User: My target is a YbaB/EbfC family nucleoid-associated protein from Nocardia: MSDTDPDAALERMMAKVAATQQELAQVRGNGEALGGQVRVTVDIDGRIADLVLDPALHALHLSDVAAAITAAHTTALSWARAAASEIQRDLHEDPCVAAIAHRTAAGGLRKTLARNEPQPIYPDTEQSHPPQVSESGW

My starting design is a 72-residue minibinder: SMALILADRMDRVLTFMREELPDLPLIEKAFRMGMEIIEDALRRASPEMRRLIEEVKRAFEREYEEIRRARQ

Co-folded model of the target and the binder:
């Protein structure tokens, strides 16, 4: 019955948030292709933390190697996201956090990120406005 | 992405400030603890992710100022 102390509730919530951030930062996903000749490790953002290519790959067409890397990366990312989902689910099961989660209005900070998408690639201004679908693109 | 996850968490901290904390000293404590979490994320962030986390930081600061002013 003493679980309503606001200072203690704050400490518990913030410790959980901080610990979860640390766990997420440690998540890695692994993927491989071509019998292990291509191995990819990623973090939860999909950034490649490690890429290992067996020297025997030099005998393959580069397009096959590229496809293998893409496949391994996709697998690695799926595992990283599954692990991240497990960690996030554990946070939502904490009673203090769960009560807040359903009361949180549409997330203002998430909306701010969506509104501030990466700036567009600036077009090359030498290309004024030519029709460019014609013959030249290949 | 890490920035979107952080933003979601900081939104929950802001809701906690509004709805569960009874006075400005505790709201300020929550703000300082939230800023430490954001700064830790910045230390680990890639260059691309750093820009997004900076946006989260600014928005968190703005929302805190509004909460503080409303409670004075």
């Amino acid at each position: 019955m003493s679980d309503t102390d606001p200072d203690a509730a704050l400490e518990r919530m913030m410790a959980k948030v901080a610990a979860t951030q640390q766990e997420l930062a440690q998540v890695r996903g692994n993927g491989e292709a071509l019998g292990g000749q291509v191995r990819v490790t990623v973090d939860i953002d999909g950034r490649i933390a490690d890429l290992v290519l067996d020297p025997a790959l030099h005998a393959l067409h580069l397009s096959d190697v590229a496809a293998a890397i893409t496949a391994a990366h996709t697998t690695a990312l799926s595992w990283a996201r599954a692990a991240a989902s497990e960690i996030q689910r554990d946070l939502h099961e904490d009673p203090c956090v769960a009560a807040i989660a359903h009361r949180t209005a549409a997330g203002g900070l998430r909306k701010t990120l969506a509104r501030n998408e990466p700036q567009p690639i600036y077009p090359d201004t030498e290309q004024s406005h030519p029709p460019q679908v014609s013959e030249s693109g290949w | 992405s890490m920035a979107l996850i952080l933003a979601d968490r900081m939104d929950r901290v802001l809701t906690f400030m509004r709805e569960e904390l009874p006075d400005l000293p505790l709201i300020e404590k929550a703000f300082r603890m939230g800023m430490e979490i954001i700064e830790d994320a910045l230390r680990r962030a890639s260059p691309e992710m750093r820009r997004l986390i900076e946006e989260v930081k600014r928005a968190f600061e703005r929302e805190y100022e509004e909460i503080r002013r409303a409670r004075q």

Where do they meet?

Model: The binder's first two helices lie against a target helix carrying Leu10, Met14 and Val17. Its first helix also reaches the target's Gln88, Ile100 and Arg103, and its first and third helices meet the target's Leu109 and Leu113. All structures and outcomes here are computed, not measured in an assay. Below, mutated residues are the binder's, and the residues they touch are the target's.

User: Met33, in helix 2, packs against Leu10 and Met14. Should I prioritize methionine 33 to tyrosine?

Model: No, predicted binding falls sharply, so the starting design remains the running best. The mutant has no reliable pose, but a rigid ring may fit poorly where a flexible chain lay.

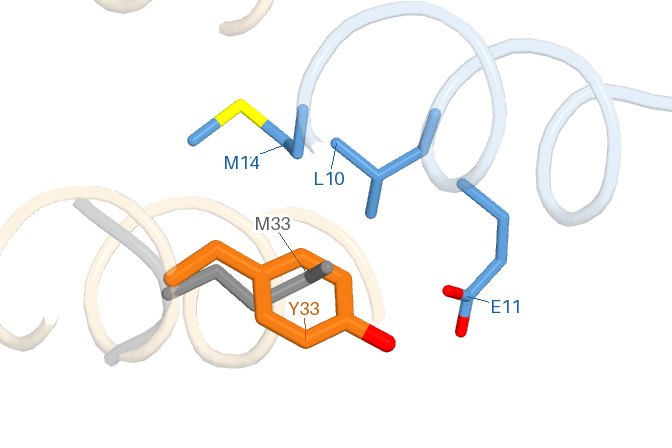
Methionine 33 to tyrosine is overlaid on the starting pose, with the old side chain gray, the new one orange, and target Leu10, Glu11 and Met14 blue. Here and below, any dashes link polar atoms that lie close in one sampled model; the text goes by what most predictions agree on, which may be fewer bonds.

User: Ala7, in helix 1, rests on Leu109 and Arg110, while Glu55, in helix 3, hydrogen-bonds to Asn116. How does alanine 7 to glutamate with glutamate 55 to arginine rank against the running best?

Model: The running best is predicted to bind far more strongly. No dependable pose emerges. Glutamate may crowd alanine's snug site, though the mutations cannot be judged separately.

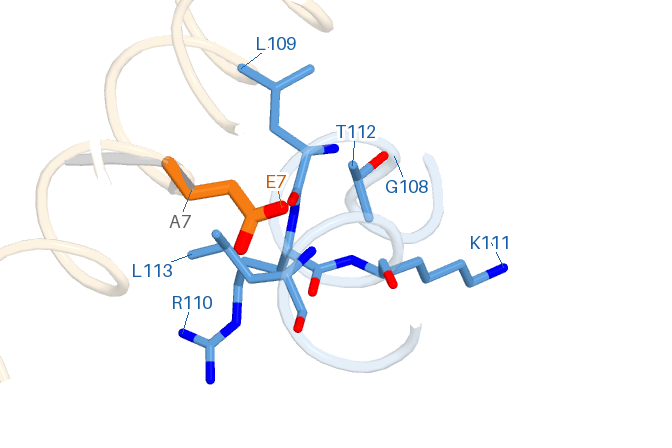
Alanine 7 to glutamate is overlaid on the starting pose near target Leu109 and Arg110.

User: In helix 1, Ala3 grazes Leu113 and Asp8 has no lasting contact. True or false: alanine 3 to glycine with aspartate 8 to arginine would boost predicted affinity.

Model: False; predicted affinity drops steeply, and the binder's placement becomes uncertain. Glycine could loosen the helix, or arginine could repel the target's Arg110.

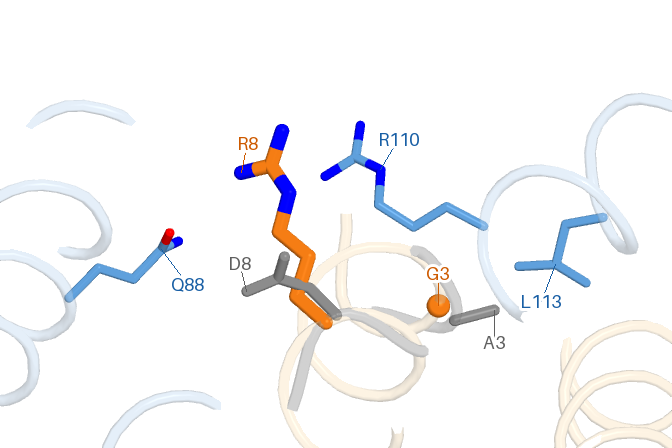
Alanine 3 to glycine and aspartate 8 to arginine are overlaid on the starting pose near target Gln88, Arg110 and Leu113.

User: Back to Met33, against Leu10 and Met14. Is predicted binding enhanced by methionine 33 to lysine?

Model: Yes, it is enhanced, and this mutant becomes the running best. Lys33 still packs on Met14 and forms a salt bridge with Glu11. Unlike tyrosine, lysine offers a slender, flexible chain with a positive tip, which probably suits this oily patch beside an acid.

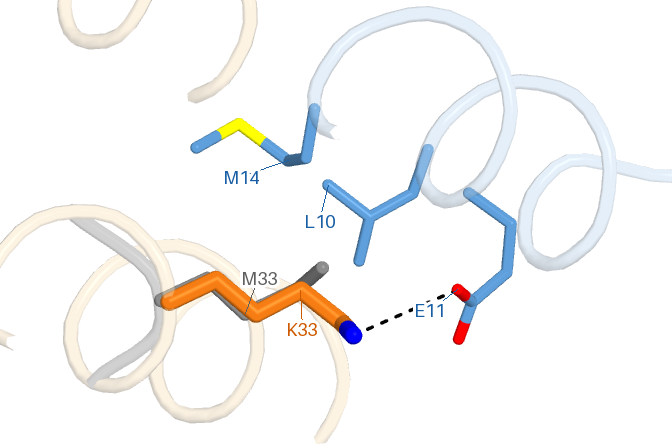
Methionine 33 to lysine is shown with target Leu10, Glu11 and Met14.

User: Ala3 grazes Leu113. Ile37, in helix 2, packs on Val17 and Ala18 and has a backbone hydrogen bond with Gln21. Is alanine 3 to asparagine with isoleucine 37 to threonine a predicted gain?

Model: No, it loses binding in the prediction. Asn3 still only grazes Leu113, while Thr37 keeps the hydrogen bond but loses the packing. That lost hydrophobic contact is a plausible cause, though asparagine may contribute.

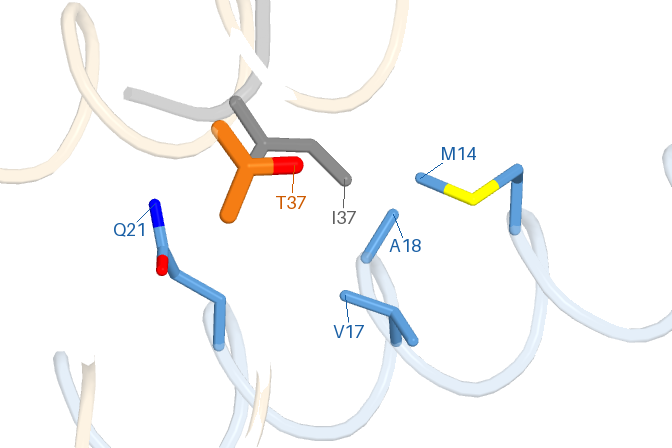
Isoleucine 37 to threonine is shown with target Val17, Ala18 and Gln21.

User: Phe16, in helix 1, nestles among Ala9, Leu10, Met13 and Ile100. Val56, in helix 3, packs on Leu113. What is expected of phenylalanine 16 to valine with valine 56 to serine?

Model: Probably diminished binding. Val16 keeps Met13 and Ile100 but loses Ala9 and Leu10, and Ser56 leaves Leu113, only brushing Leu109. Both remove hydrophobic bulk, so either could be responsible.

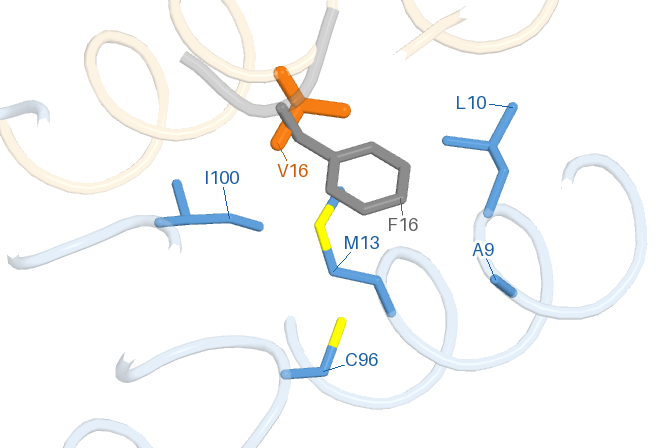
Phenylalanine 16 to valine is shown with target Ala9, Leu10, Met13 and Ile100.

User: Glu55 now packs on Leu113 and hydrogen-bonds to Asn116. Should I prioritize glutamate 55 to aspartate?

Model: There is no particular reason to; predicted binding is about unchanged, so Glu55 stays. The shorter Asp55 hardly reaches either partner, suggesting those contacts contribute little.

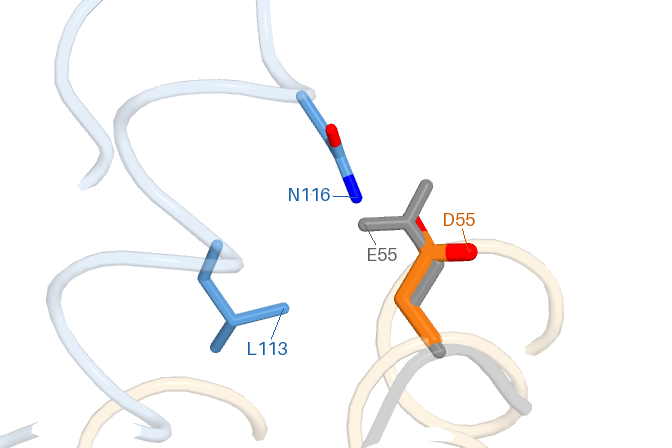
Glutamate 55 to aspartate is shown with target Leu113 and Asn116.

User: Phe16 again, among Ala9, Leu10, Met13 and Ile100. How does phenylalanine 16 to leucine alone rank against the running best?

Model: The running best appears far stronger in the prediction. Like valine, Leu16 keeps only Met13 and Ile100, and the binder's Leu21 also loses the target's Leu10. The pocket seems to need the ring's reach, although the contacts don't explain why this mutant fares worse than the valine-containing one.

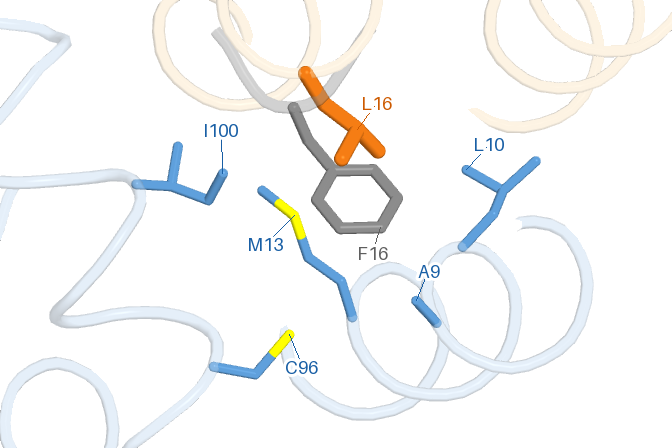
Phenylalanine 16 to leucine is shown with target Ala9, Leu10, Met13 and Ile100.

User: In helix 2, Asp40 skims Gln21 and Gln22, while Arg44 hydrogen-bonds to Gln22 and packs on Ala25. True or false: aspartate 40 to leucine with arginine 44 to leucine would boost predicted affinity.

Model: False; predicted affinity goes down. Leu40 only skims Gln22, and Leu44 only skims Ala25. The pair gives up a hydrogen bond without gaining packing, so this edge probably prefers polar residues.

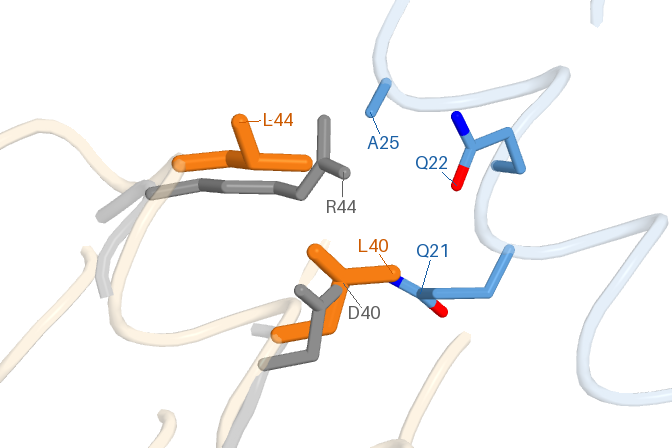
Aspartate 40 to leucine and arginine 44 to leucine are shown with target Gln21, Gln22 and Ala25.

User: Ala3 lies just at the edge of Leu113. Is predicted binding enhanced by alanine 3 to valine?

Model: No, it is diminished. Val3 does pack on Leu113, but the binder's Leu4, Phe16 and Met49 lose contact with the target's Ala114, Ile100 and Asp45, respectively. Valine may shift the fit, or, like glycine and asparagine, support the helix less well than alanine.

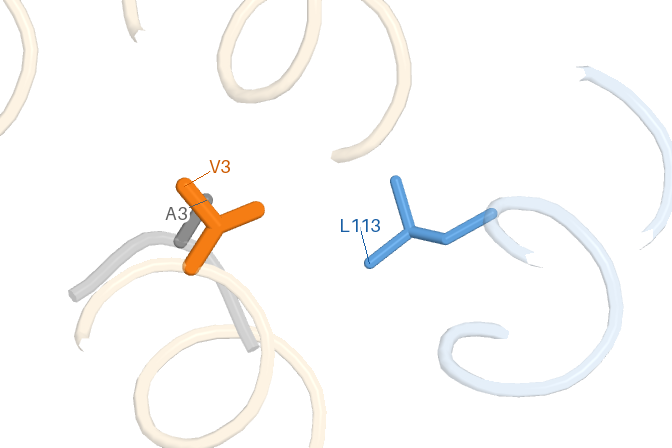
Alanine 3 to valine is shown with target Leu113.

User: Arg12, in helix 1, lies against His92 and hydrogen-bonds to it. Should arginine 12 to isoleucine count as a predicted gain?

Model: Yes, it gains predicted binding and becomes the running best, carrying Lys33 along. Ile12 trades His92 for packing on Val97, and the binder's Val13 now packs on the target's Val17. A compact hydrophobic side chain likely suits the nonpolar surface around Val97 better than a charged one.

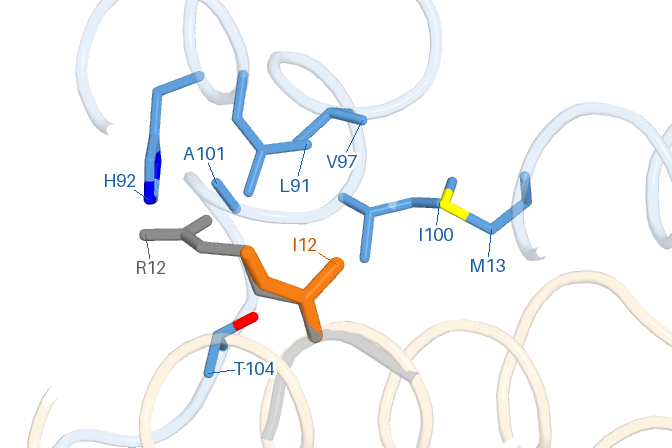
Arginine 12 to isoleucine is shown with target His92, Val97, Ile100 and Ala101.

User: Leu26, in helix 2, packs on Pro6 and Asp7, and Glu55 rests on Leu113. What is expected of leucine 26 to asparagine with glutamate 55 to histidine?

Model: Probably unchanged binding, so neither is kept. Asn26 only brushes Pro6, Asp7 and Leu10, and His55 hardly meets Leu113. Both positions seem peripheral.

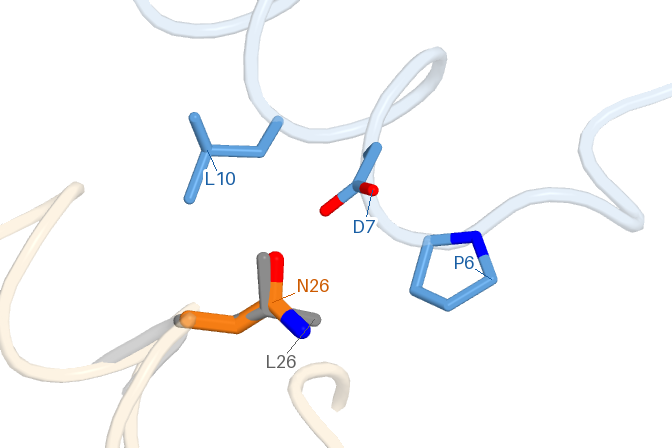
Leucine 26 to asparagine is shown with target Pro6, Asp7 and Leu10.

User: Asp8 now hydrogen-bonds to Gln88 and His92. Should I prioritize aspartate 8 to glutamate?

Model: Not particularly; predicted binding holds level, and Asp8 stays. Glu8 keeps those hydrogen bonds and adds packing on Arg110. Either acid apparently serves here.

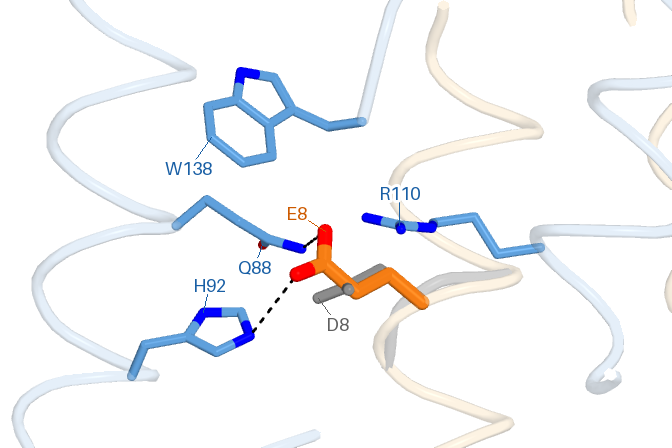
Aspartate 8 to glutamate is shown with target Gln88, His92 and Arg110.

User: With Glu55 resting on Leu113, how does glutamate 55 to lysine rank against the running best?

Model: They look equivalent in the prediction, so the running best stands. Lys55 packs on Leu113 too, and charge seems unimportant here. That casts suspicion on Glu7 in the earlier mutant containing Arg55, without isolating it.

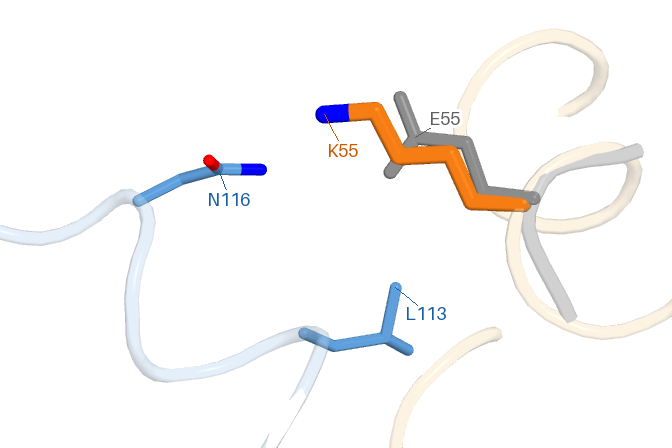
Glutamate 55 to lysine is shown with target Leu113 and Asn116.

User: Val56 also packs on Leu113. True or false: valine 56 to isoleucine would boost predicted affinity.

Model: False; predicted affinity stays level, and valine remains. Ile56 makes the same contact, so its extra carbon seems to add little.

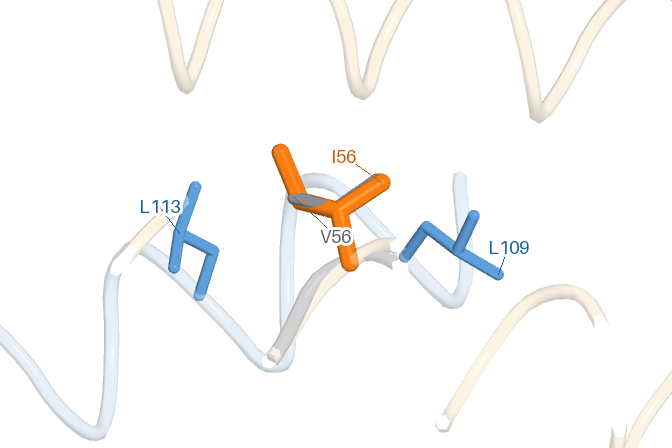
Valine 56 to isoleucine is shown with target Leu109 and Leu113.

User: Lys29, in helix 2, forms salt bridges with Asp7 and Glu11 and packs on Leu10. Is predicted binding enhanced by lysine 29 to histidine?

Model: No, it is essentially unaltered, and Lys29 stays. His29 keeps the Leu10 packing and hydrogen-bonds to Glu11. The salt bridges may be dispensable because the binder's Lys33 also pairs with the target's Glu11.

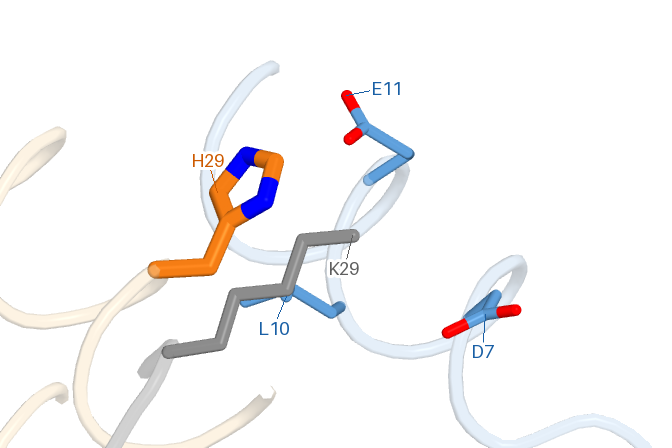
Lysine 29 to histidine is shown with target Asp7, Leu10 and Glu11.

User: In helix 1, Arg9 packs on Val17, Thr20, Gln21 and Leu91, hydrogen-bonding to Gln21. Asp11 packs on Thr104, Gly108 and Leu109, hydrogen-bonding to the backbone of Leu109 and Arg110. Is arginine 9 to lysine with aspartate 11 to serine a predicted gain?

Model: Yes, it gains predicted binding, and both mutations join the running best. Lys9 keeps Leu91 and hydrogen-bonds to Gln88 instead, while Ser11 retains just the Leu109 backbone bond. Smaller side chains may let the helix settle better, but the contacts don't clearly explain the gain, and neither mutation can be credited alone.

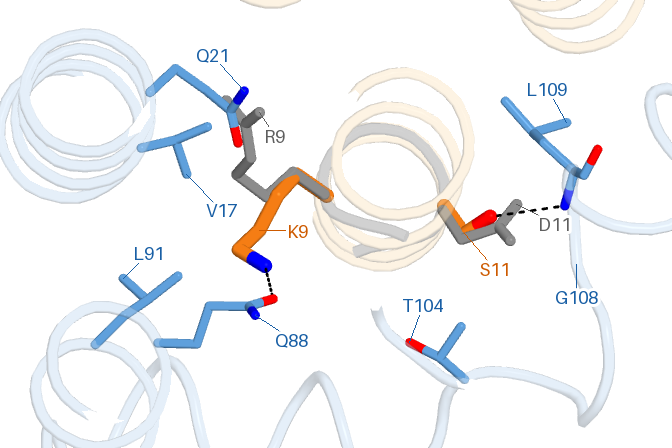
Arginine 9 to lysine and aspartate 11 to serine are shown with target Gln21, Gln88, Leu91 and Leu109.

User: Leu26 sits on Pro6 and Asp7. What is expected of leucine 26 to isoleucine?

Model: Probably unchanged binding, so leucine stays. Ile26 keeps that packing and adds Leu10. As with asparagine, this position seems tolerant.

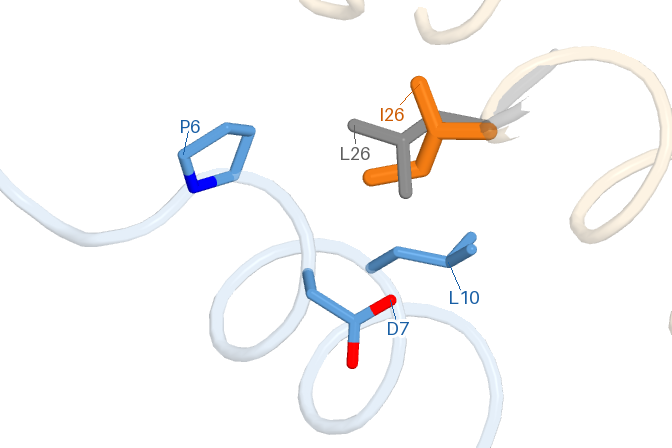
Leucine 26 to isoleucine is shown with target Pro6, Asp7 and Leu10.

User: Glu48, in helix 3, has no consistent contact. Should I prioritize glutamate 48 to tryptophan?

Model: Nothing argues for it; predicted binding is about the same, and Glu48 stays. Trp48 packs on Pro118, but that contact lies outside the main site and apparently adds little.

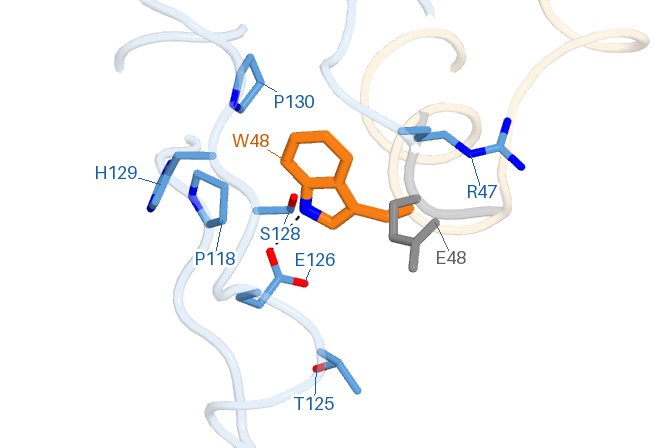
Glutamate 48 to tryptophan is shown with target Arg47 and Pro118.

User: Which design is best overall?

Model: It carries methionine 33 to lysine, arginine 12 to isoleucine, arginine 9 to lysine and aspartate 11 to serine. It is predicted to bind far better than the start, with a confidently modelled interface.

Its sequence is: SMALILADKMSIVLTFMREELPDLPLIEKAFRKGMEIIEDALRRASPEMRRLIEEVKRAFEREYEEIRRARQ

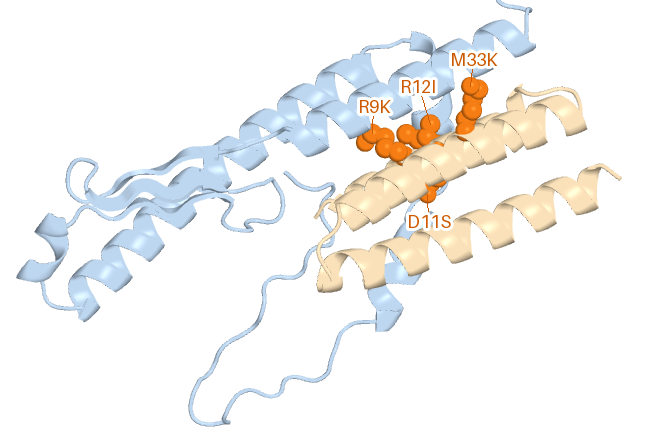
The final complex shows the target in pale blue and the binder in pale orange, with side chains that differ from the start as orange spheres.

User: What does this target want from a binder?

Model: The predictions favor a hydrophobic center with well-placed polar groups around it. The binder's Phe16 spans the target's Leu10, Met13 and Ile100, and the binder's Ile12 supplies neighboring nonpolar packing. Binder position 33 favors a flexible, positive chain reaching the target's Met14 and Glu11. Binder Lys9 and Ser11 are favored together, hydrogen-bonding to the target's Gln88 and Leu109 backbone.

On evidence from paired mutations only, the predictions also favor keeping binder position 7 small, 8 acidic, 37 and 56 hydrophobic, and 40 and 44 polar. Binder positions 26, 29, 48 and 55 tolerate some variation without predicted gain. The predictions argue against shrinking the binder's Phe16, placing tyrosine at its position 33, or replacing its Ala3, even when the replacement adds a contact.